The target is a histidine-containing phosphotransfer protein from Poaceae.

Target sequence: MDAATQLTALLNNMFATGLLDEQFQQLQMLQDPSAPDFVSEVVTLFCQDGERIIGELAKLLEKPTVDFDRVDAFVHQLKGSSASVGAQKVKNTCVQFREVCQLKSRDGCLKTLDLVRTEFYDLRGKFQTMLQLEKHIQGFK

Starting antibody Fv, numbered sequentially along each chain: VH: QVQLVQSGAEVKKPGASVKVSCKAFGYDFTDGFSHWVRQAPGQGLEWVGWIMIIFDLTRYAQKFQGRVTMTRDTSISTAYMELSRLRSDDTAVYYCARTEAESVEQYYPYWGQGTMVTVSS VL: DIQMTQSPSSVSASVGDRVTIACQASQSVSSYLNWYQQRPGKAPQLLIYKASTLQSGVPSRFSGSGSGTDFTLTINSLQPEDFATYYCQQGYSHPFTFGGGTKLEIK

All structures and binding effects described here are predicted by computation, not measured.

Problem: What does glycine in place of VH Arg59, in CDR-H2, do to the starting design?

Solution: The modelled interaction is about the same, and the starting design remains the incumbent. Arginine forms a salt bridge with target Glu41, whereas glycine makes no lasting contact. VH Leu57 gains packing against target Val42 and Leu45, which may offset the loss.

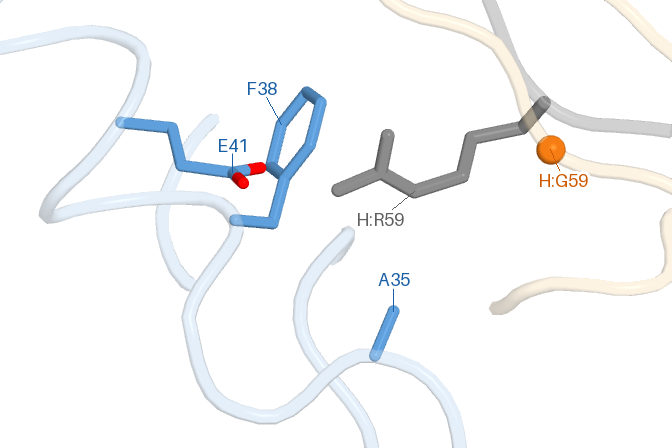
Glycine in place of VH Arg59, with the old side chain gray, the new residue orange, and target Ala35, Phe38 and Glu41 blue. Each close-up shows one of several predicted models, with close polar atoms joined by dashes; the text goes by what most predictions agree on, which may be fewer bonds.

Problem: How does a CDR-H3 mutant fare with glutamine in place of VH Val104 and tyrosine in place of VH Glu105?

Solution: The modelled interaction gets stronger, and this mutant becomes the incumbent. Valine rests against target Gln23, Gln26 and Ser84; glutamine hydrogen-bonds to the Ser84 backbone and, through its own backbone, to Gln26. Tyrosine lies against Gln26, which glutamate only grazed. Together these gains seem to outweigh losses that include the salt bridge from VH Glu102 to target Lys79.

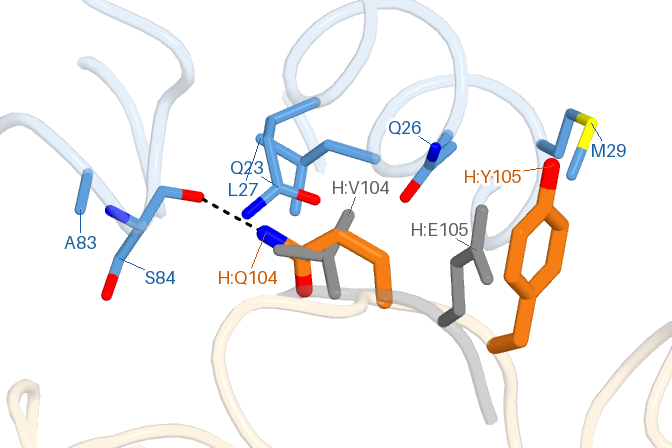
Glutamine and tyrosine in place of VH Val104 and Glu105, with target Gln23, Gln26 and Ser84.

Problem: What follows from tryptophan in place of VH Phe33 in CDR-H1 and leucine in place of VH Ile54 in CDR-H2?

Solution: This mutant is far inferior by the score. Position 33 keeps target Leu30 but loses Phe38, and position 54 keeps target Ser81 but loses Gly80. VH Phe55 also parts from target Val85. The larger ring, the shifted branch or both may spoil a close fit.

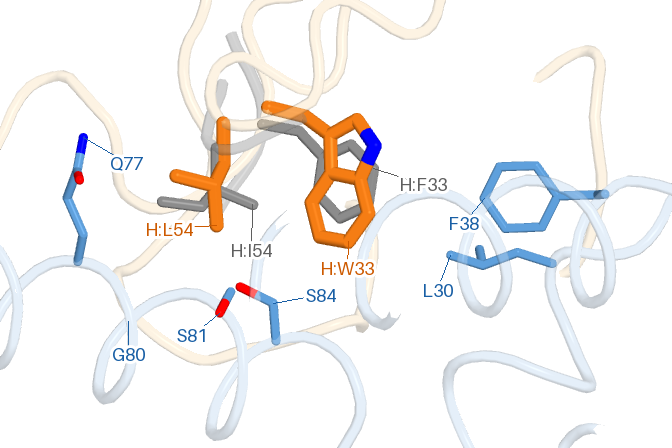
Tryptophan and leucine in place of VH Phe33 and Ile54, with target Leu30, Phe38, Gly80 and Ser81.

Problem: What happens in CDR-H2 with valine in place of VH Phe55 and glutamate in place of VH Arg59?

Solution: The modelled interaction gets much weaker. In the incumbent, Phe55 nestles among target Val42, Leu45, Phe46, Ser81, Ser84 and Val85, while Arg59 pairs with target Glu41. The mutant cannot be placed reliably, so its contacts are unknown. Valine may underfill the pocket, and glutamate may repel Glu41.

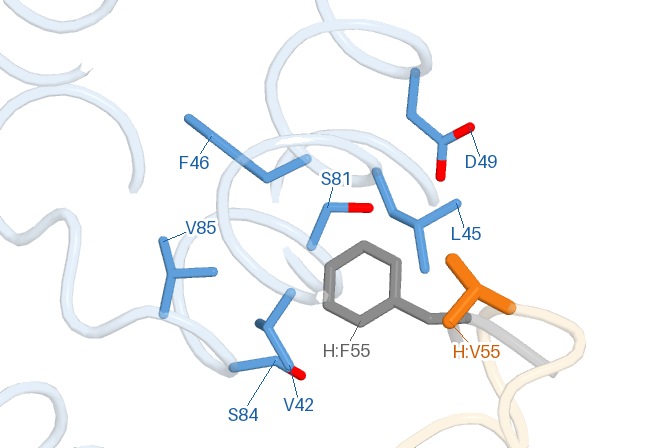
Valine in place of VH Phe55, laid onto the incumbent's pose, with target Val42, Leu45, Phe46 and Val85.

Problem: How do alanine in place of VH Arg59 and histidine in place of VL Phe96, in CDR-L3, compare with the incumbent?

Solution: The pair is inferior by the score. Alanine gives up the bridge to target Glu41, and histidine, like phenylalanine, only brushes target Leu30. VH Gln104 also loses its bond to target Ser84. Since removing Arg59 was tolerated earlier, the polar histidine is a suspect, but it is not tested alone.

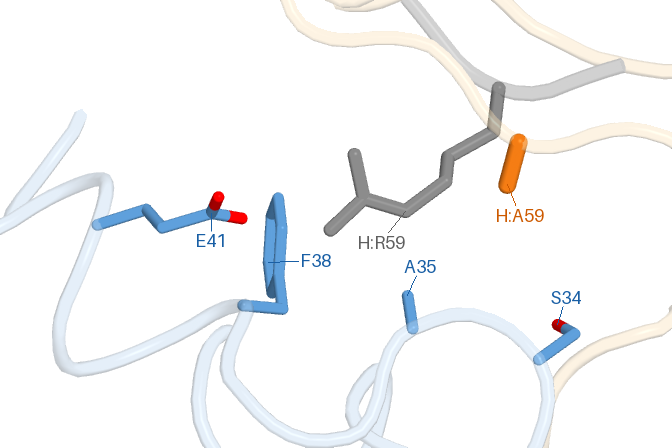
Alanine in place of VH Arg59, with target Ser34, Ala35, Phe38 and Glu41.

Problem: What comes of threonine in place of VH Leu57 in CDR-H2 and serine in place of VL Tyr32 in CDR-L1?

Solution: By the score, the mutant is level with the incumbent, which stays. Threonine keeps leucine's contact with target Glu41 but not Phe38, and serine loses tyrosine's contact with target Met29. Neither lost contact appears essential.

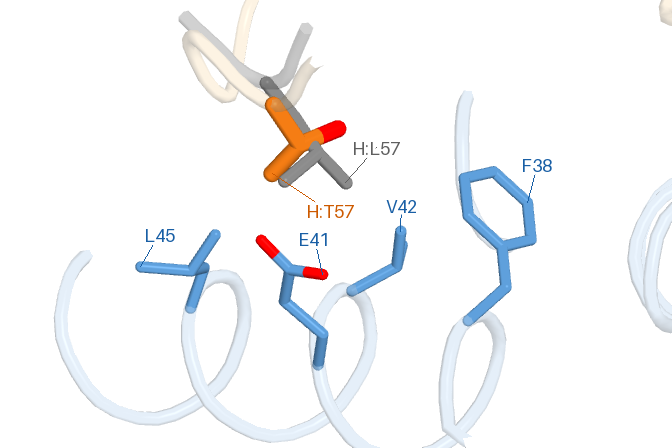
Threonine in place of VH Leu57, with target Phe38 and Glu41.

Problem: What is the effect of leucine in place of VH Gln104 with aspartate in place of VL Tyr32?

Solution: The modelled interaction hardly changes, and neither edit is kept. Leucine trades glutamine's hydrogen bonds for packing along target Gln23, Gln26 and Leu27, while aspartate scarcely reaches target Met29. The new packing and a restored bridge from VH Glu102 to target Lys79 may balance the losses.

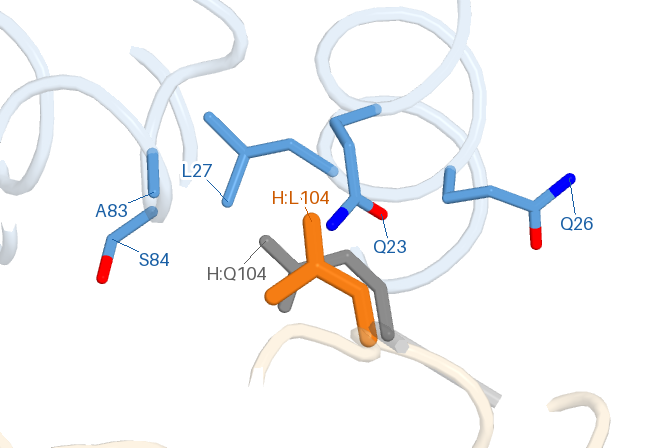
Leucine in place of VH Gln104, with target Gln23, Gln26 and Leu27.

Problem: What does valine in place of VH Gln104 do on its own?

Solution: The modelled interaction gets weaker. Valine still touches target Gln26, but the hydrogen bonds to Gln26 and the target Ser84 backbone disappear. In this setting, the short side chain seems to offer neither glutamine's bonding nor leucine's reach.

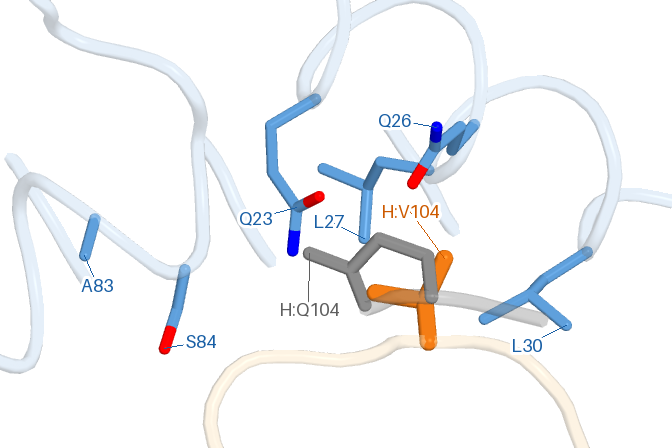
Valine in place of VH Gln104, with target Gln23, Gln26 and Ser84.

Problem: How does a mutant fare with isoleucine in place of VH Phe55 and arginine in place of VH Tyr105?

Solution: By the score it is far inferior. No trustworthy binding geometry emerges, so new contacts cannot be read. Isoleucine may fit the hydrophobic pocket less well than a flat ring does, though replacing the tyrosine beside target Gln26 with a positive charge could also contribute.

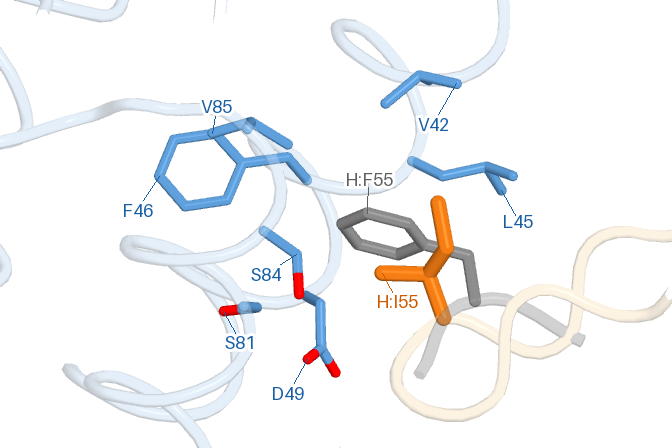
Isoleucine in place of VH Phe55, with target Val42, Leu45, Phe46 and Val85.

Problem: What happens with isoleucine in place of VH Phe33?

Solution: The modelled interaction holds roughly steady, and the incumbent stays. Phenylalanine leans on target Leu30 and Phe38, whereas isoleucine merely skims Leu30. CDR-H3 loses its bond to target Ser84 but gains polar contacts with target Gln23, Gln26 and Lys79, perhaps compensating.

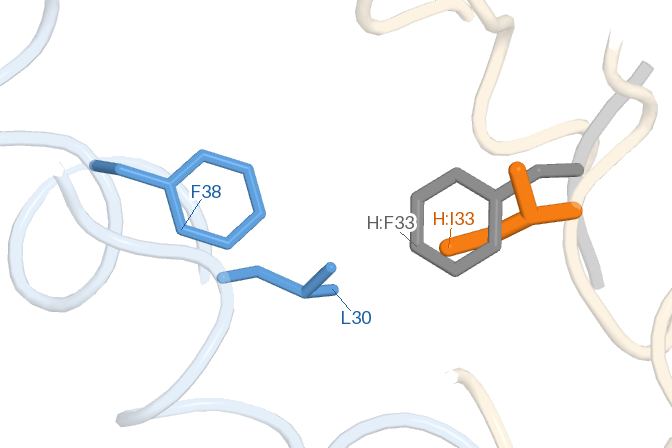
Isoleucine in place of VH Phe33, with target Leu30 and Phe38.

Problem: What results from glutamate in place of VH Tyr105 and alanine in place of VL His94, in CDR-L3?

Solution: Superior by the score, this mutant becomes the incumbent. Glutamate, the starting residue, hydrogen-bonds to target Gln26 where tyrosine only packed. Alanine drops histidine's bonds to target Ser34 and just grazes Asp32 in the same loop. VH Arg59 leaves target Glu41 for the Leu30 backbone, and VH Leu57 shifts onto target Val42 and Leu45. That hydrophobic setting may suit leucine, but neither edit can be credited alone.

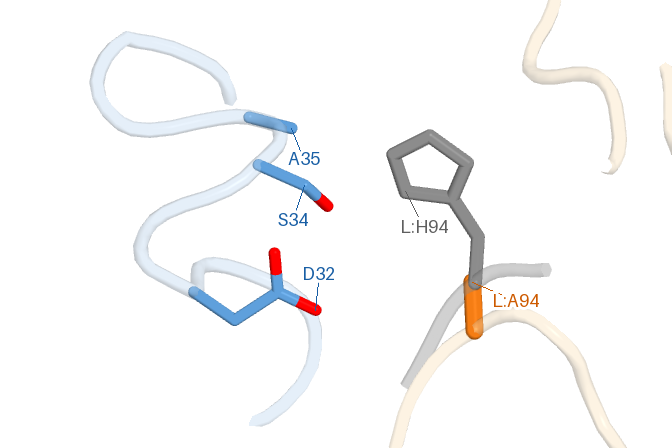
Alanine in place of VL His94, with target Asp32, Ser34 and Ala35.

Problem: How do arginine in place of VH Phe55 and methionine in place of VL Tyr32 perform?

Solution: The modelled interaction gets weaker. Arginine forms a salt bridge with target Asp49 and hydrogen bonds with Ser81 and Ser84, but loses the ring's contacts with target Val42 and Val85. Methionine preserves the contact with target Met29. The polar gains may not repay the cost of burying a charge in a largely hydrophobic pocket.

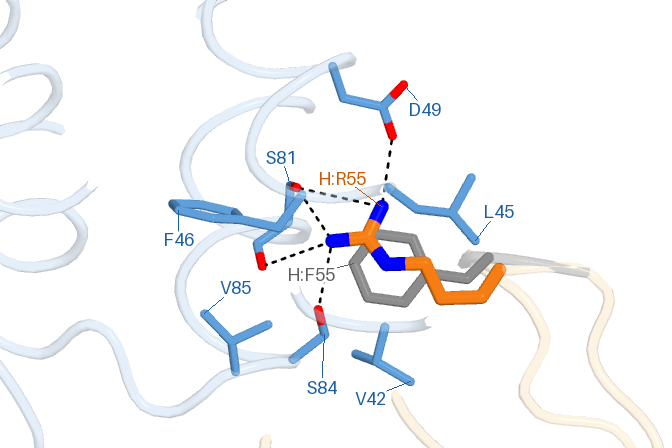
Arginine in place of VH Phe55, with target Val42, Asp49, Ser81, Ser84 and Val85.

Problem: What about tyrosine in place of VH Trp50, in CDR-H2, with histidine in place of VH Gln104?

Solution: The two designs roughly tie by the score, so the incumbent stays. Tyrosine makes only faint contact with target Phe38, against which tryptophan rests. Histidine keeps the bonds to target Gln26 and Ser84, loses one to Gln23 and reaches Leu27, suggesting that it can do much of glutamine's job.

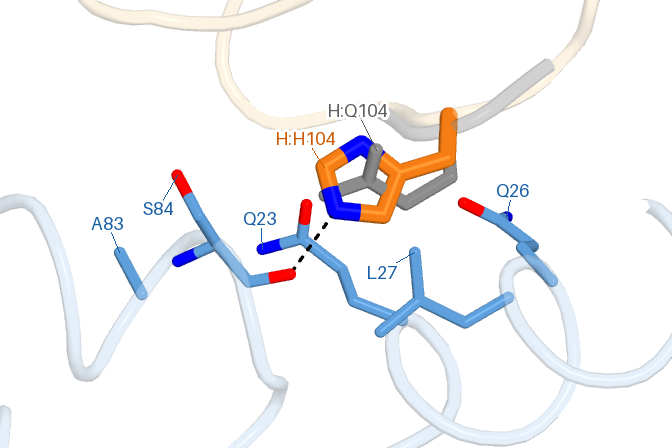
Histidine in place of VH Gln104, with target Gln23, Gln26, Leu27 and Ser84.

Problem: What follows from phenylalanine in place of VH Leu57 and aspartate in place of VH Glu105?

Solution: The modelled interaction gets much weaker. Phenylalanine adds target Phe38 and Glu41 to leucine's contacts, but the shorter aspartate loses the hydrogen bond to target Gln26. VH Phe55 also loses target Val85, and VH Arg59 its bond to target Leu30. The ring may displace its neighbours, although the two edits cannot be separated.

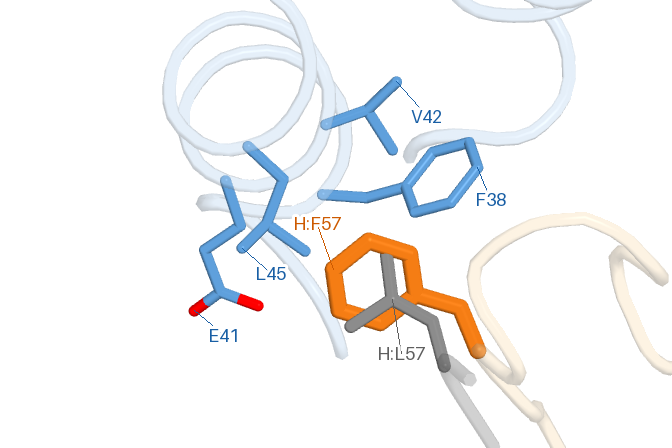
Phenylalanine in place of VH Leu57, with target Phe38, Glu41, Val42 and Leu45.

Problem: What does threonine in place of VH Asp31, in CDR-H1, do?

Solution: The modelled interaction gets stronger, and the edit joins the incumbent. Aspartate has no stable partner, while threonine settles against target Gly80. Glycine leaves its helix surface exposed, which plausibly suits a small neutral neighbour better than a charged one. VH Glu102 also gains contact with target Ala83.

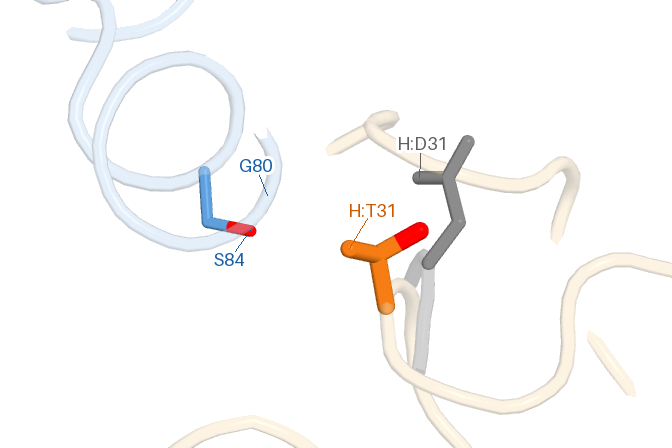
Threonine in place of VH Asp31, with target Gly80 and Ser84.

Problem: How does valine in place of VH Gln104 fare alongside asparagine in place of VL Ser31, in CDR-L1?

Solution: The modelled interaction is essentially unchanged, and neither edit is kept. Valine loses the bond to target Ser84, but retains Gln23 and Gln26 and adds Leu27. Neither residue at VL position 31 engages the target. Valine's broader packing here may explain why it is tolerated now but was not earlier.

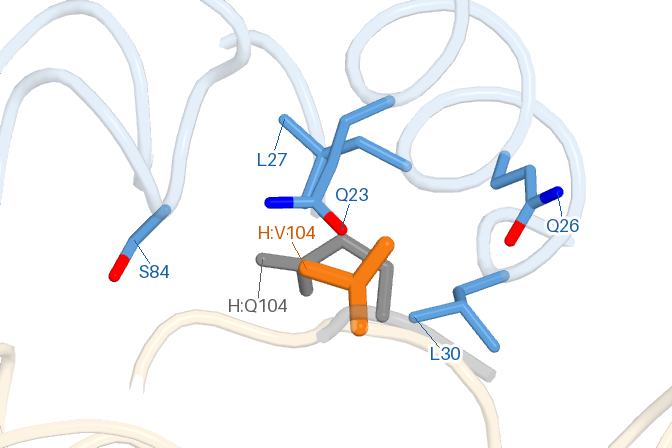
Valine in place of VH Gln104, with target Gln23, Gln26, Leu27 and Ser84.

The best design overall is far superior to the start by the score. It carries threonine in place of VH Asp31, glutamine in place of VH Val104 and alanine in place of VL His94.

Final sequence: VH: QVQLVQSGAEVKKPGASVKVSCKAFGYDFTTGFSHWVRQAPGQGLEWVGWIMIIFDLTRYAQKFQGRVTMTRDTSISTAYMELSRLRSDDTAVYYCARTEAESQEQYYPYWGQGTMVTVSS VL: DIQMTQSPSSVSASVGDRVTIACQASQSVSSYLNWYQQRPGKAPQLLIYKASTLQSGVPSRFSGSGSGTDFTLTINSLQPEDFATYYCQQGYSAPFTFGGGTKLEIK

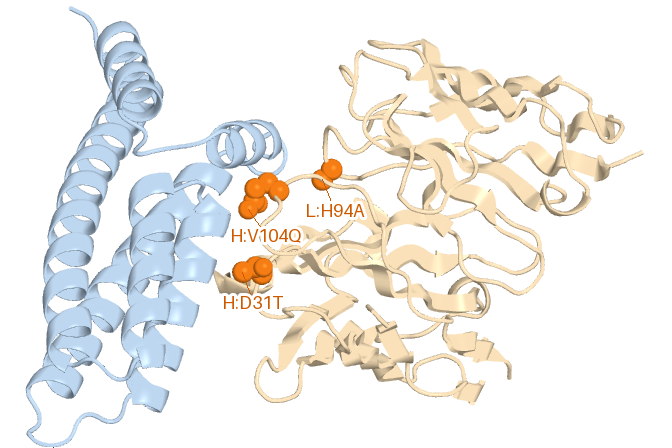
The final complex, with the target pale blue, the binder pale orange and the side chains that differ from the start as orange spheres.

Against this target, the predictions favor a hydrophobic CDR-H2 centred on VH Phe55, whose ring sits among target Val42, Leu45, Phe46, Ser81 and Val85, flanked by VH Ile54 and Leu57. They also favor a small neutral residue, threonine, at VH position 31 over target Gly80.

In CDR-H3, they favor glutamine at VH position 104, linking target Gln23 and Gln26 to the Ser84 backbone, with VH Glu105 beside Gln26. Histidine and leucine at 104 are tolerated in paired edits, while valine depends on its setting. Alanine serves at VL position 94, and VL Tyr32 and the salt bridge to target Glu41 appear dispensable.

The predictions argue against branched aliphatic or positively charged residues at VH position 55, although each was tried with another edit. They also disfavor VH Trp33 with VH Leu54, VH Phe57 with VH Asp105, and VH Ala59 with VL His96. Extra contacts do not guarantee stronger predicted binding, and preserving the fit of the hydrophobic centre seems to matter more.